A surface that mixes aromatic rings, aliphatic ridges and scattered charges poses an awkward problem: a binder has to cover the greasy parts without stranding polar groups away from water. The YchJ-like middle NTF2-like domain-containing protein from Syntrophotalea acetylenica presented such a site to a 94-residue minibinder. Every structure and every verdict on binding here came from computation, not experiment.

Target sequence: MADNSGKNAHMLQEAAQLVLNRCEAFRRNDFRFIFSTYHKDAPFLQAFATCEEYLQYARQHLQGAFRILSCRVIGMRSVAGDEAQVLFCLEVACSGVVQSTVELACIRRVGEKLHYHSGAKRNLSEFSGRVENITFEDFLDSDSLLFF

Starting binder: MKRNRVIARPLLSIFEEVWILSEDASPDFKKELRKIGRELYKNLGDKENLKKQAERLIELMRKYFDEGEFDPEYSEEYEEIFKRAEKVLKELEE

Folding the sequences together gives this model.
């Protein structure tokens, strides 16, 4: 158990960094990075057979339509030896409307790398109190729901 | 016939726009919207599911539009999204 605590902490930091890297990639319109970091069994990939199909979608429907203003990790936890969850708060602008969402990212290991599998999201306005008080249990009845 | 993936993509974009633009909607509206999104993302390759979720989304939006629940500052945006959603549904029925 003590030997595994360092590995879990490293995995959780990598998972948090993956979330931050995907948000930054979206801000730079680096959709190839976003596609390449999806887990192969990610439900979202049902809509795309190839990276090029995703790139066409992203350029047509995401670029210019949605703008990530900020992304902040709130929490991380290990679900299993190969699975992590990252809780984060995201500010997104669409048509002049700015909304904050709280999202749960489910991240899975494939080989030595972590991949984004799926997520769930809720509006920050659904929560009272400080954002730091939002927990993983607030998403227990949520299925996968992906933004990008 | 085009693959279901091609039809799913504009519906995904429409759903995400509705999600963001409905920040001030009632808890019941948001709960129903989450249910629609959950089923939509779960079965993106199923044409009958895409039709069902597009219909549910359009009905949900129509209710809010007809009842004056939408933020009037964004009424043009809601109308544009509504038109796009109806176009997608027509393509799904063909």
């Amino acid at each position: 158990m003590a030997d595994n605590s360092g590995k879990n902490a490293h995995m959780l930091q990598e998972a948090a960094q993956l979330v931050l890297n995907r948000c930054e990639a979206f801000r730079r319109n680096d959709f190839r990075f976003i596609f390449s970091t999806y887990h192969k069994d990610a439900p979202f990939l049902q809509a795309f057979a190839t990276c090029e199909e995703y790139l066409q979608y992203a350029r047509q429907h995401l670029q210019g339509a949605f703008r990530i203003l900020s992304c902040r990790v709130i929490g991380m936890r290990s679900v299993a030896g190969d699975e992590a969850q990252v809780l984060f708060c995201l500010e997104v602008a669409c048509s002049g409307v700015v909304q904050s969402t709280v999202e749960l990212a489910c991240i899975r290991r494939v080989g030595e790398k972590l991949h984004y599998h799926s997520g769930a999201k809720r509006n920050l306005s659904e929560f009272s109190g400080r954002v730091e008080n939002i927990t993983f249990e607030d998403f227990l009845d949520s299925d996968s729901l992906l933004f990008f | 016939m085009k693959r279901n993936r091609v039809i799913a993509r504009p519906l995904l974009s429409i759903f995400e726009e509705v999600w963001i633009l409905s920040e001030d909607a009632s808890p019941d509206f948001k709960k129903e919207l989450r249910k629609i999104g959950r089923e939509l993302y779960k079965n993106l390759g199923d044409k009958e599911n895409l039709k069902k979720q597009a219909e549910r989304l359009i009905e949900l939006m129509r209710k809010y539009f007809d009842e004056g629940e939408f933020d009037p500052e964004y009424s043009e945006e809601y109308e544009e999204i509504f038109k796009r959603a109806e176009k997608v549904l027509k393509e799904l029925e063909e």

The binder's first helix supplied most of the interface, with support from its second. Each step made one or more replacements in the working design, the top-ranked sequence up to that point.

The first step was Trp19Asn, in the first helix. The tryptophan lay against target Lys121, Arg122, Asn123 and Leu145 and hydrogen-bonded to Gln99. The variant ranked far worse and was dropped. It could not be placed reliably on the target, suggesting that a small amide was no substitute for the broad indole ring.

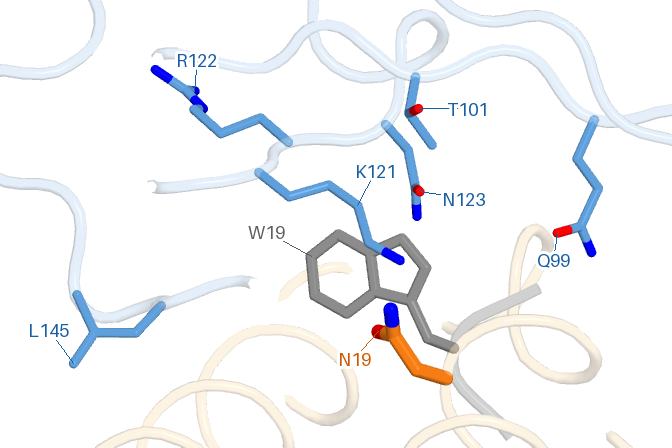
Binder Trp19Asn near target Gln99, Lys121, Arg122 and Asn123, with the old side chain gray, the new one orange and target residues blue. In every panel, a dashed line is a polar contact in that particular model; a bond that most other predictions lack is treated as absent in the text.

Arg5Met changed a residue early in the same helix that rested on target Gln46, Ala47 and Phe48. It scored below the starting design. No dependable binding arrangement emerged, so the cause was uncertain, though methionine lacks the charged tip that may have suited this spot.

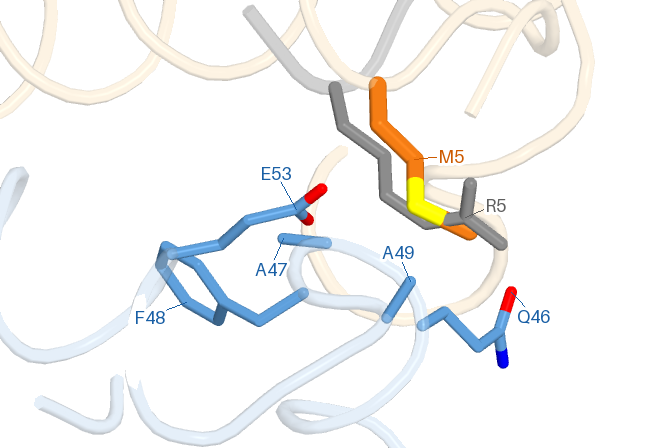
Binder Arg5Met beside target Gln46, Ala47 and Phe48.

Ser13Ala removed a hydroxyl from a side chain touching target His61. This ranked better and became the working design. Alanine kept that contact, while binder Phe15 and Trp19 both reached target Leu146. Alanine favors helices more than serine does and is cheaper to shield from water, either of which could have helped.

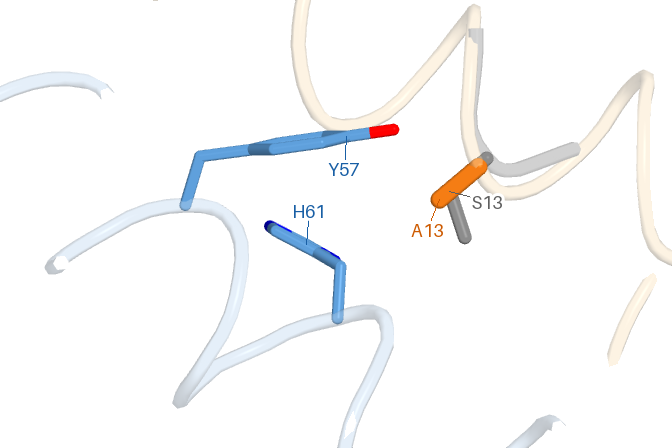
Binder Ser13Ala with target Tyr57 and His61.

The next step paired Arg9Lys with Gln53Ile. Binder Arg9 formed a salt bridge with target Glu53, hydrogen-bonded to the Ala47 backbone and leaned on Phe48 and Tyr57; the binder's own Gln53, in its third helix, had no lasting target contact. The pair ranked worse. Lysine kept the salt bridge but lost the backbone bond, and isoleucine stayed off the target. Arginine's forked head may have served two partners better, although the replacements were not tested separately.

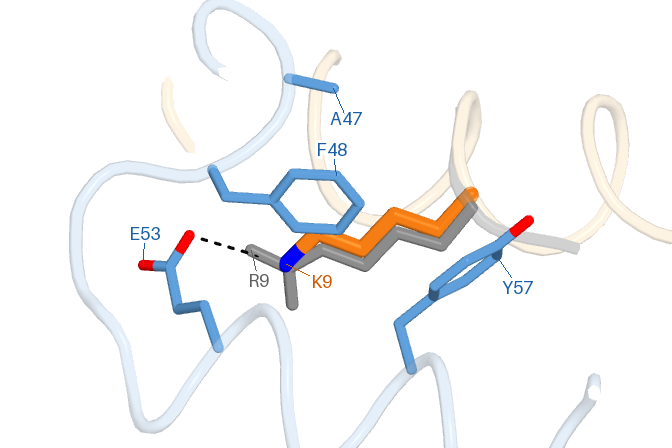
Binder Arg9Lys among target Ala47, Phe48, Glu53 and Tyr57.

Glu16Met replaced a first-helix glutamate that touched target Phe66 and formed a salt bridge with Lys121. The result scored below the working design. Methionine met target Leu62 and Phe148 instead, and those greasy contacts apparently did not repay the lost charge pair.

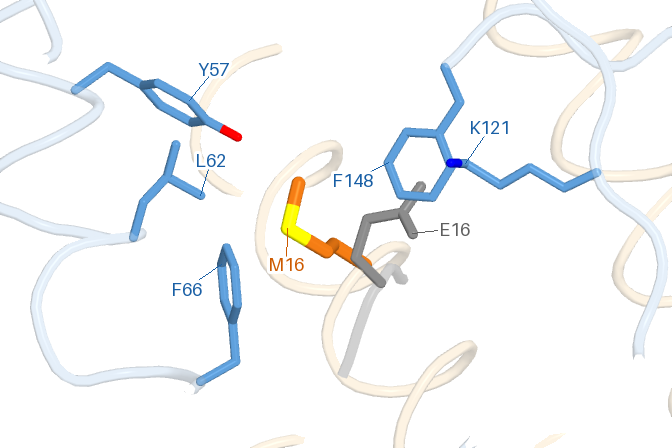
Binder Glu16Met with target Leu62, Phe66, Lys121 and Phe148.

In the fourth helix, Glu77Gln neutralized a residue that only grazed target Ser95. It ranked about level and was not kept. Glutamine hydrogen-bonded to the Ser95 backbone, but such a peripheral bond may have been worth little more than one to water.

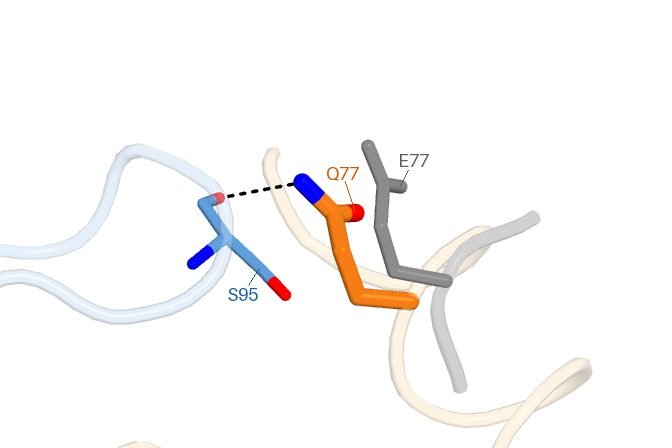
Binder Glu77Gln next to target Ser95.

Leu12Phe enlarged a first-helix side chain that just brushed target Phe44, Ala47 and Tyr57. It scored above the working design and was carried forward with Ala13. The ring settled against all three and target Phe147, while binder Glu16 gained a hydrogen bond to the Phe147 backbone. Phenylalanine probably filled an aromatic hollow that leucine had left partly empty.

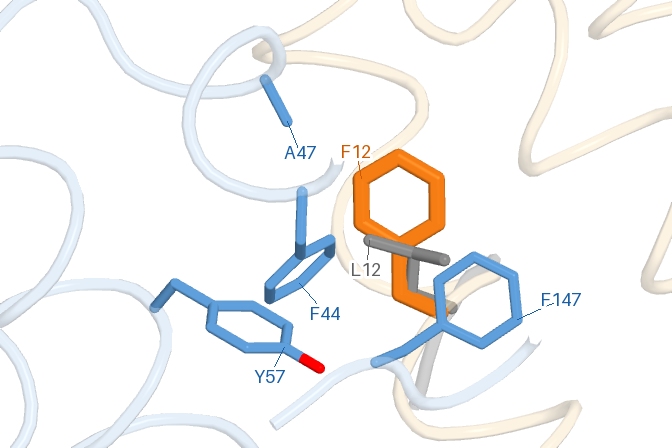
Binder Leu12Phe among target Phe44, Ala47, Tyr57 and Phe147.

Glu16Met was then tried on this background, where the glutamate touched target Phe66, Phe147 and Phe148 and held both the Lys121 salt bridge and the new backbone bond. It ranked far worse, with no trustworthy placement on the target. Methionine's inability to supply either polar interaction was a plausible cause.

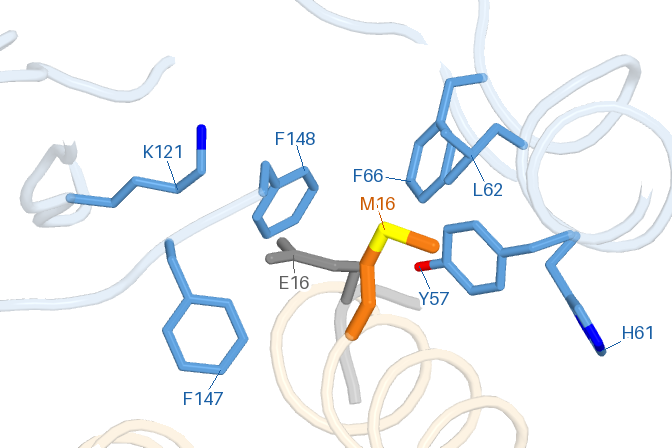
Binder Glu16Met near target Phe66, Lys121, Phe147 and Phe148.

Tyr41Ile altered a second-helix residue that spanned target Pro43, Phe44, Ser144, Leu145 and Phe147. The ranking hardly moved, and tyrosine stayed. Isoleucine retained only the Pro43 and Phe44 contacts. Perhaps those were the ones that mattered, or shifts elsewhere compensated, such as a new bond from the binder's Ala13 backbone to target Tyr57.

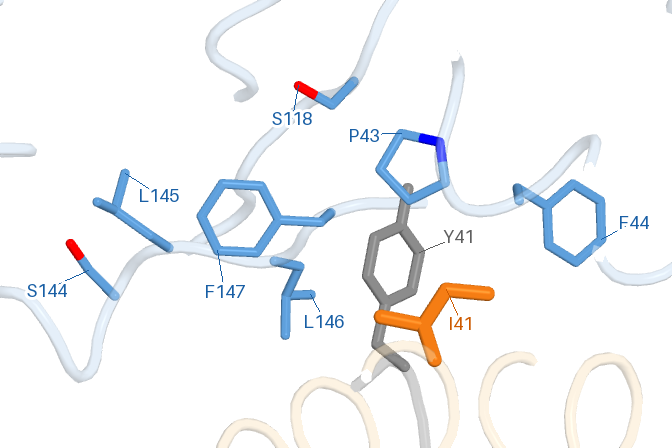
Binder Tyr41Ile with target Pro43, Phe44, Leu145 and Phe147.

Ala13Leu put a larger hydrophobic group where alanine met target His61. This scored far below the working design and yielded no reliable complex. Since serine and alanine had both fitted, leucine was most likely too bulky for the gap.

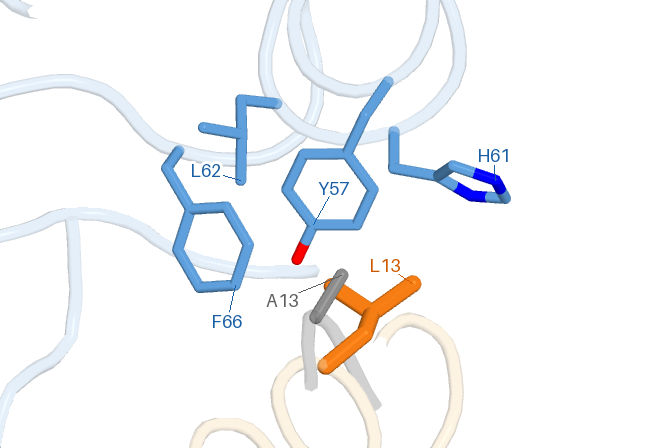
Binder Ala13Leu beside target Tyr57, His61, Leu62 and Phe66.

Arg5Lys and Glu16Arg came together. Binder Arg5 now touched target Ala47, while binder Glu16 paired with target Lys121 amid Phe66, Phe147 and Phe148. The combination ranked far worse, and its position on the target was unresolved. Putting a positive charge beside Lys121 was the likelier culprit, but the replacement at position 5 could have contributed.

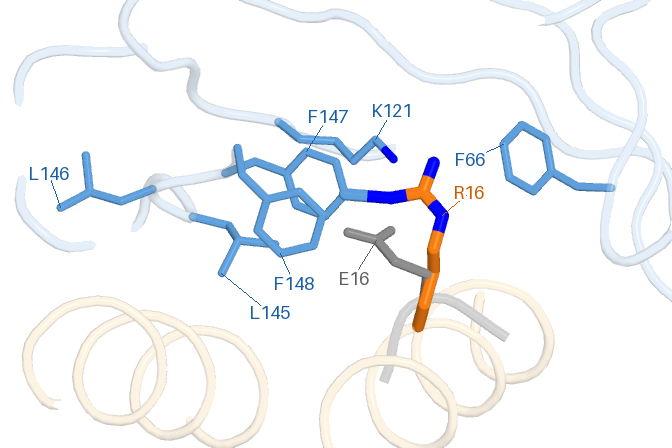
Binder Glu16Arg near target Phe66, Lys121 and Phe147.

Another step combined Ile20Val, in the first helix, with Glu23Lys, in the following loop. The isoleucine sat against target Phe66, Val92, Cys94 and Gln99, and the glutamate touched Gln99. Together they ranked better, and both entered the working design. Valine kept those neighbors and added target Val97, lysine lay along target Val97, Val98 and Gln99, and binder Trp19 gained a hydrogen bond to target Thr101. The binder seemed to fit these strands more closely, though neither replacement could be credited alone.

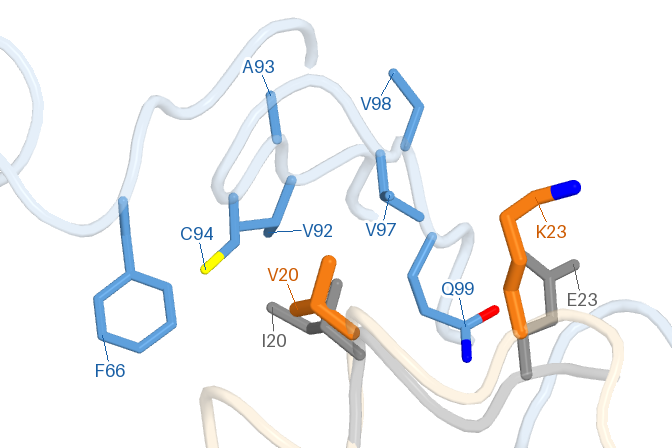
Binder Ile20Val and Glu23Lys with target Phe66, Val92, Cys94, Val97, Val98 and Gln99.

Glu16Met was next combined with Asp66Glu. Binder Glu16 still touched target Phe66 and paired with Lys121, whereas binder Asp66, in the third helix, made no persistent contact. The variant scored below the working design. Methionine touched both target residues without a salt bridge, and the new Glu66 remained off the interface. The missing charge pair was the simplest explanation.

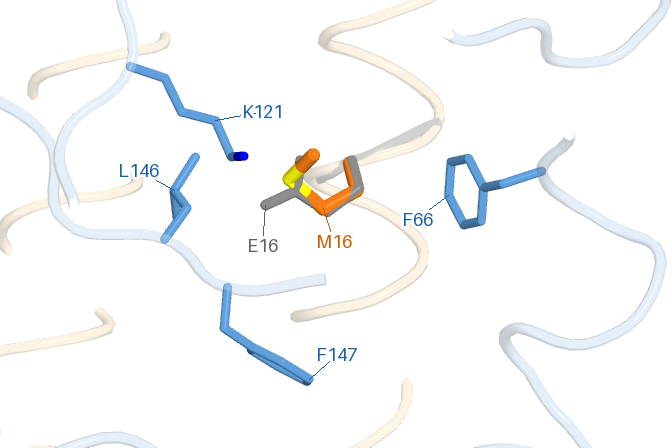
Binder Glu16Met alongside target Phe66 and Lys121.

Glu77Gln and Arg84Ala changed two fourth-helix residues, the former resting on target Ser95 and the latter skimming target His61. This pair ranked worse. Glutamine again bonded to the Ser95 backbone, alanine made no regular contact, and binder Trp19 lost its bond to target Thr101. Because Glu77Gln alone had been neutral, suspicion fell on Arg84Ala, although the background had changed since then.

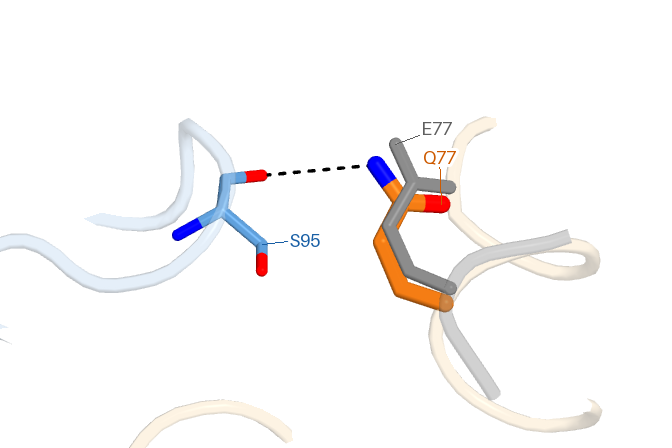
Binder Glu77Gln beside target Ser95.

Glu16Met was also made alone in this working design, replacing the glutamate that met target Phe66 and Lys121. It ranked far worse. Methionine touched both, plus target Phe148, but the salt bridge vanished and binder Trp19 lost its bond to target Thr101 and its contact with Arg122. This again pointed to a need for negative charge, though the contacts did not clearly explain why the drop was larger without Asp66Glu.

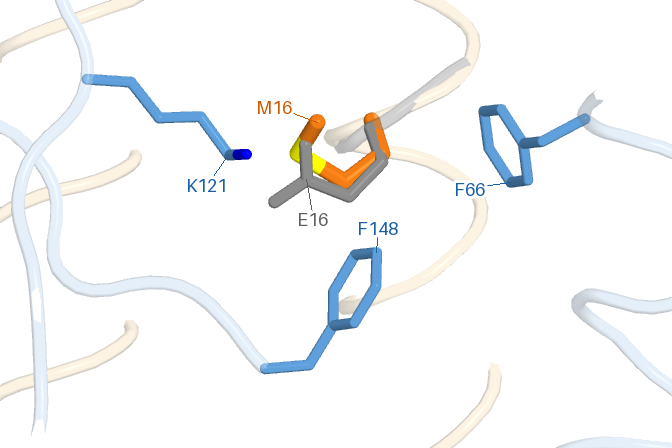
Binder Glu16Met with target Phe66, Lys121 and Phe148.

Trp19Asn was revisited with the tryptophan now lying across target Gln99, Lys121, Arg122 and Asn123 and bonding to Thr101. It scored below the working design. Asparagine kept a backbone hydrogen bond to target Gln99 and made a bond to Asn123, but the broad packing disappeared. The replacements adopted since the first attempt may have cushioned that loss.

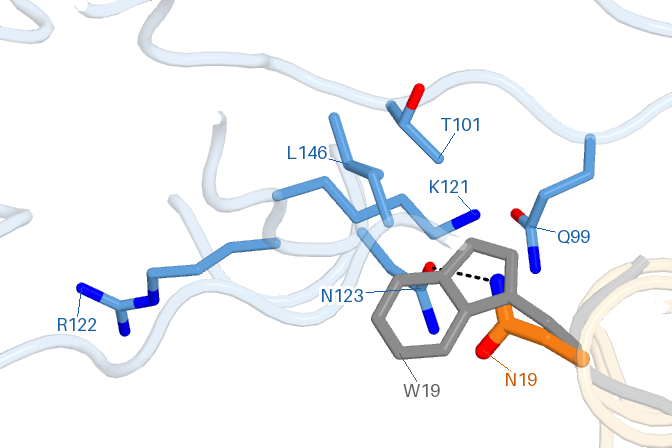
Binder Trp19Asn among target Gln99, Thr101, Lys121, Arg122 and Asn123.

The best design overall carried Leu12Phe, Ser13Ala, Ile20Val and Glu23Lys. It ranked far better than the start and had a confidently predicted interface.

Final binder: MKRNRVIARPLFAIFEEVWVLSKDASPDFKKELRKIGRELYKNLGDKENLKKQAERLIELMRKYFDEGEFDPEYSEEYEEIFKRAEKVLKELEE

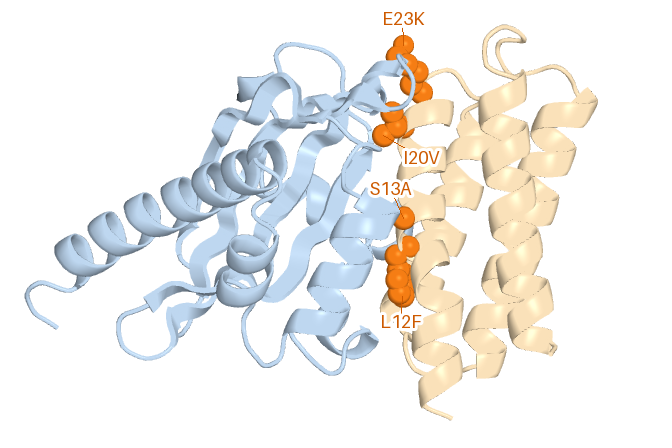
The final complex, with the target pale blue, the binder pale orange and side chains that differ from the start as orange spheres.

The predictions favored a binder whose first helix matched the site in both size and charge. They preferred an aromatic ring at binder position 12 against target Phe44 and Ala47, a small alanine at 13 against His61, a glutamate at 16 to pair with Lys121, and a tryptophan at 19 across the strands bearing Gln99 and Arg122. Valine at 20 and lysine at 23 were favored as a pair along the target's valine-rich strands. Arginine remained the preferred residue at binder positions 5 and 9, with less direct evidence at 9, while 41 and 77 each tolerated a replacement without benefit.

The predictions argued against bulk at binder position 13, a small polar residue at 19, and a hydrophobic or, probably, positive one at 16. Even among the target's phenylalanines, they favored giving Lys121 an oppositely charged partner.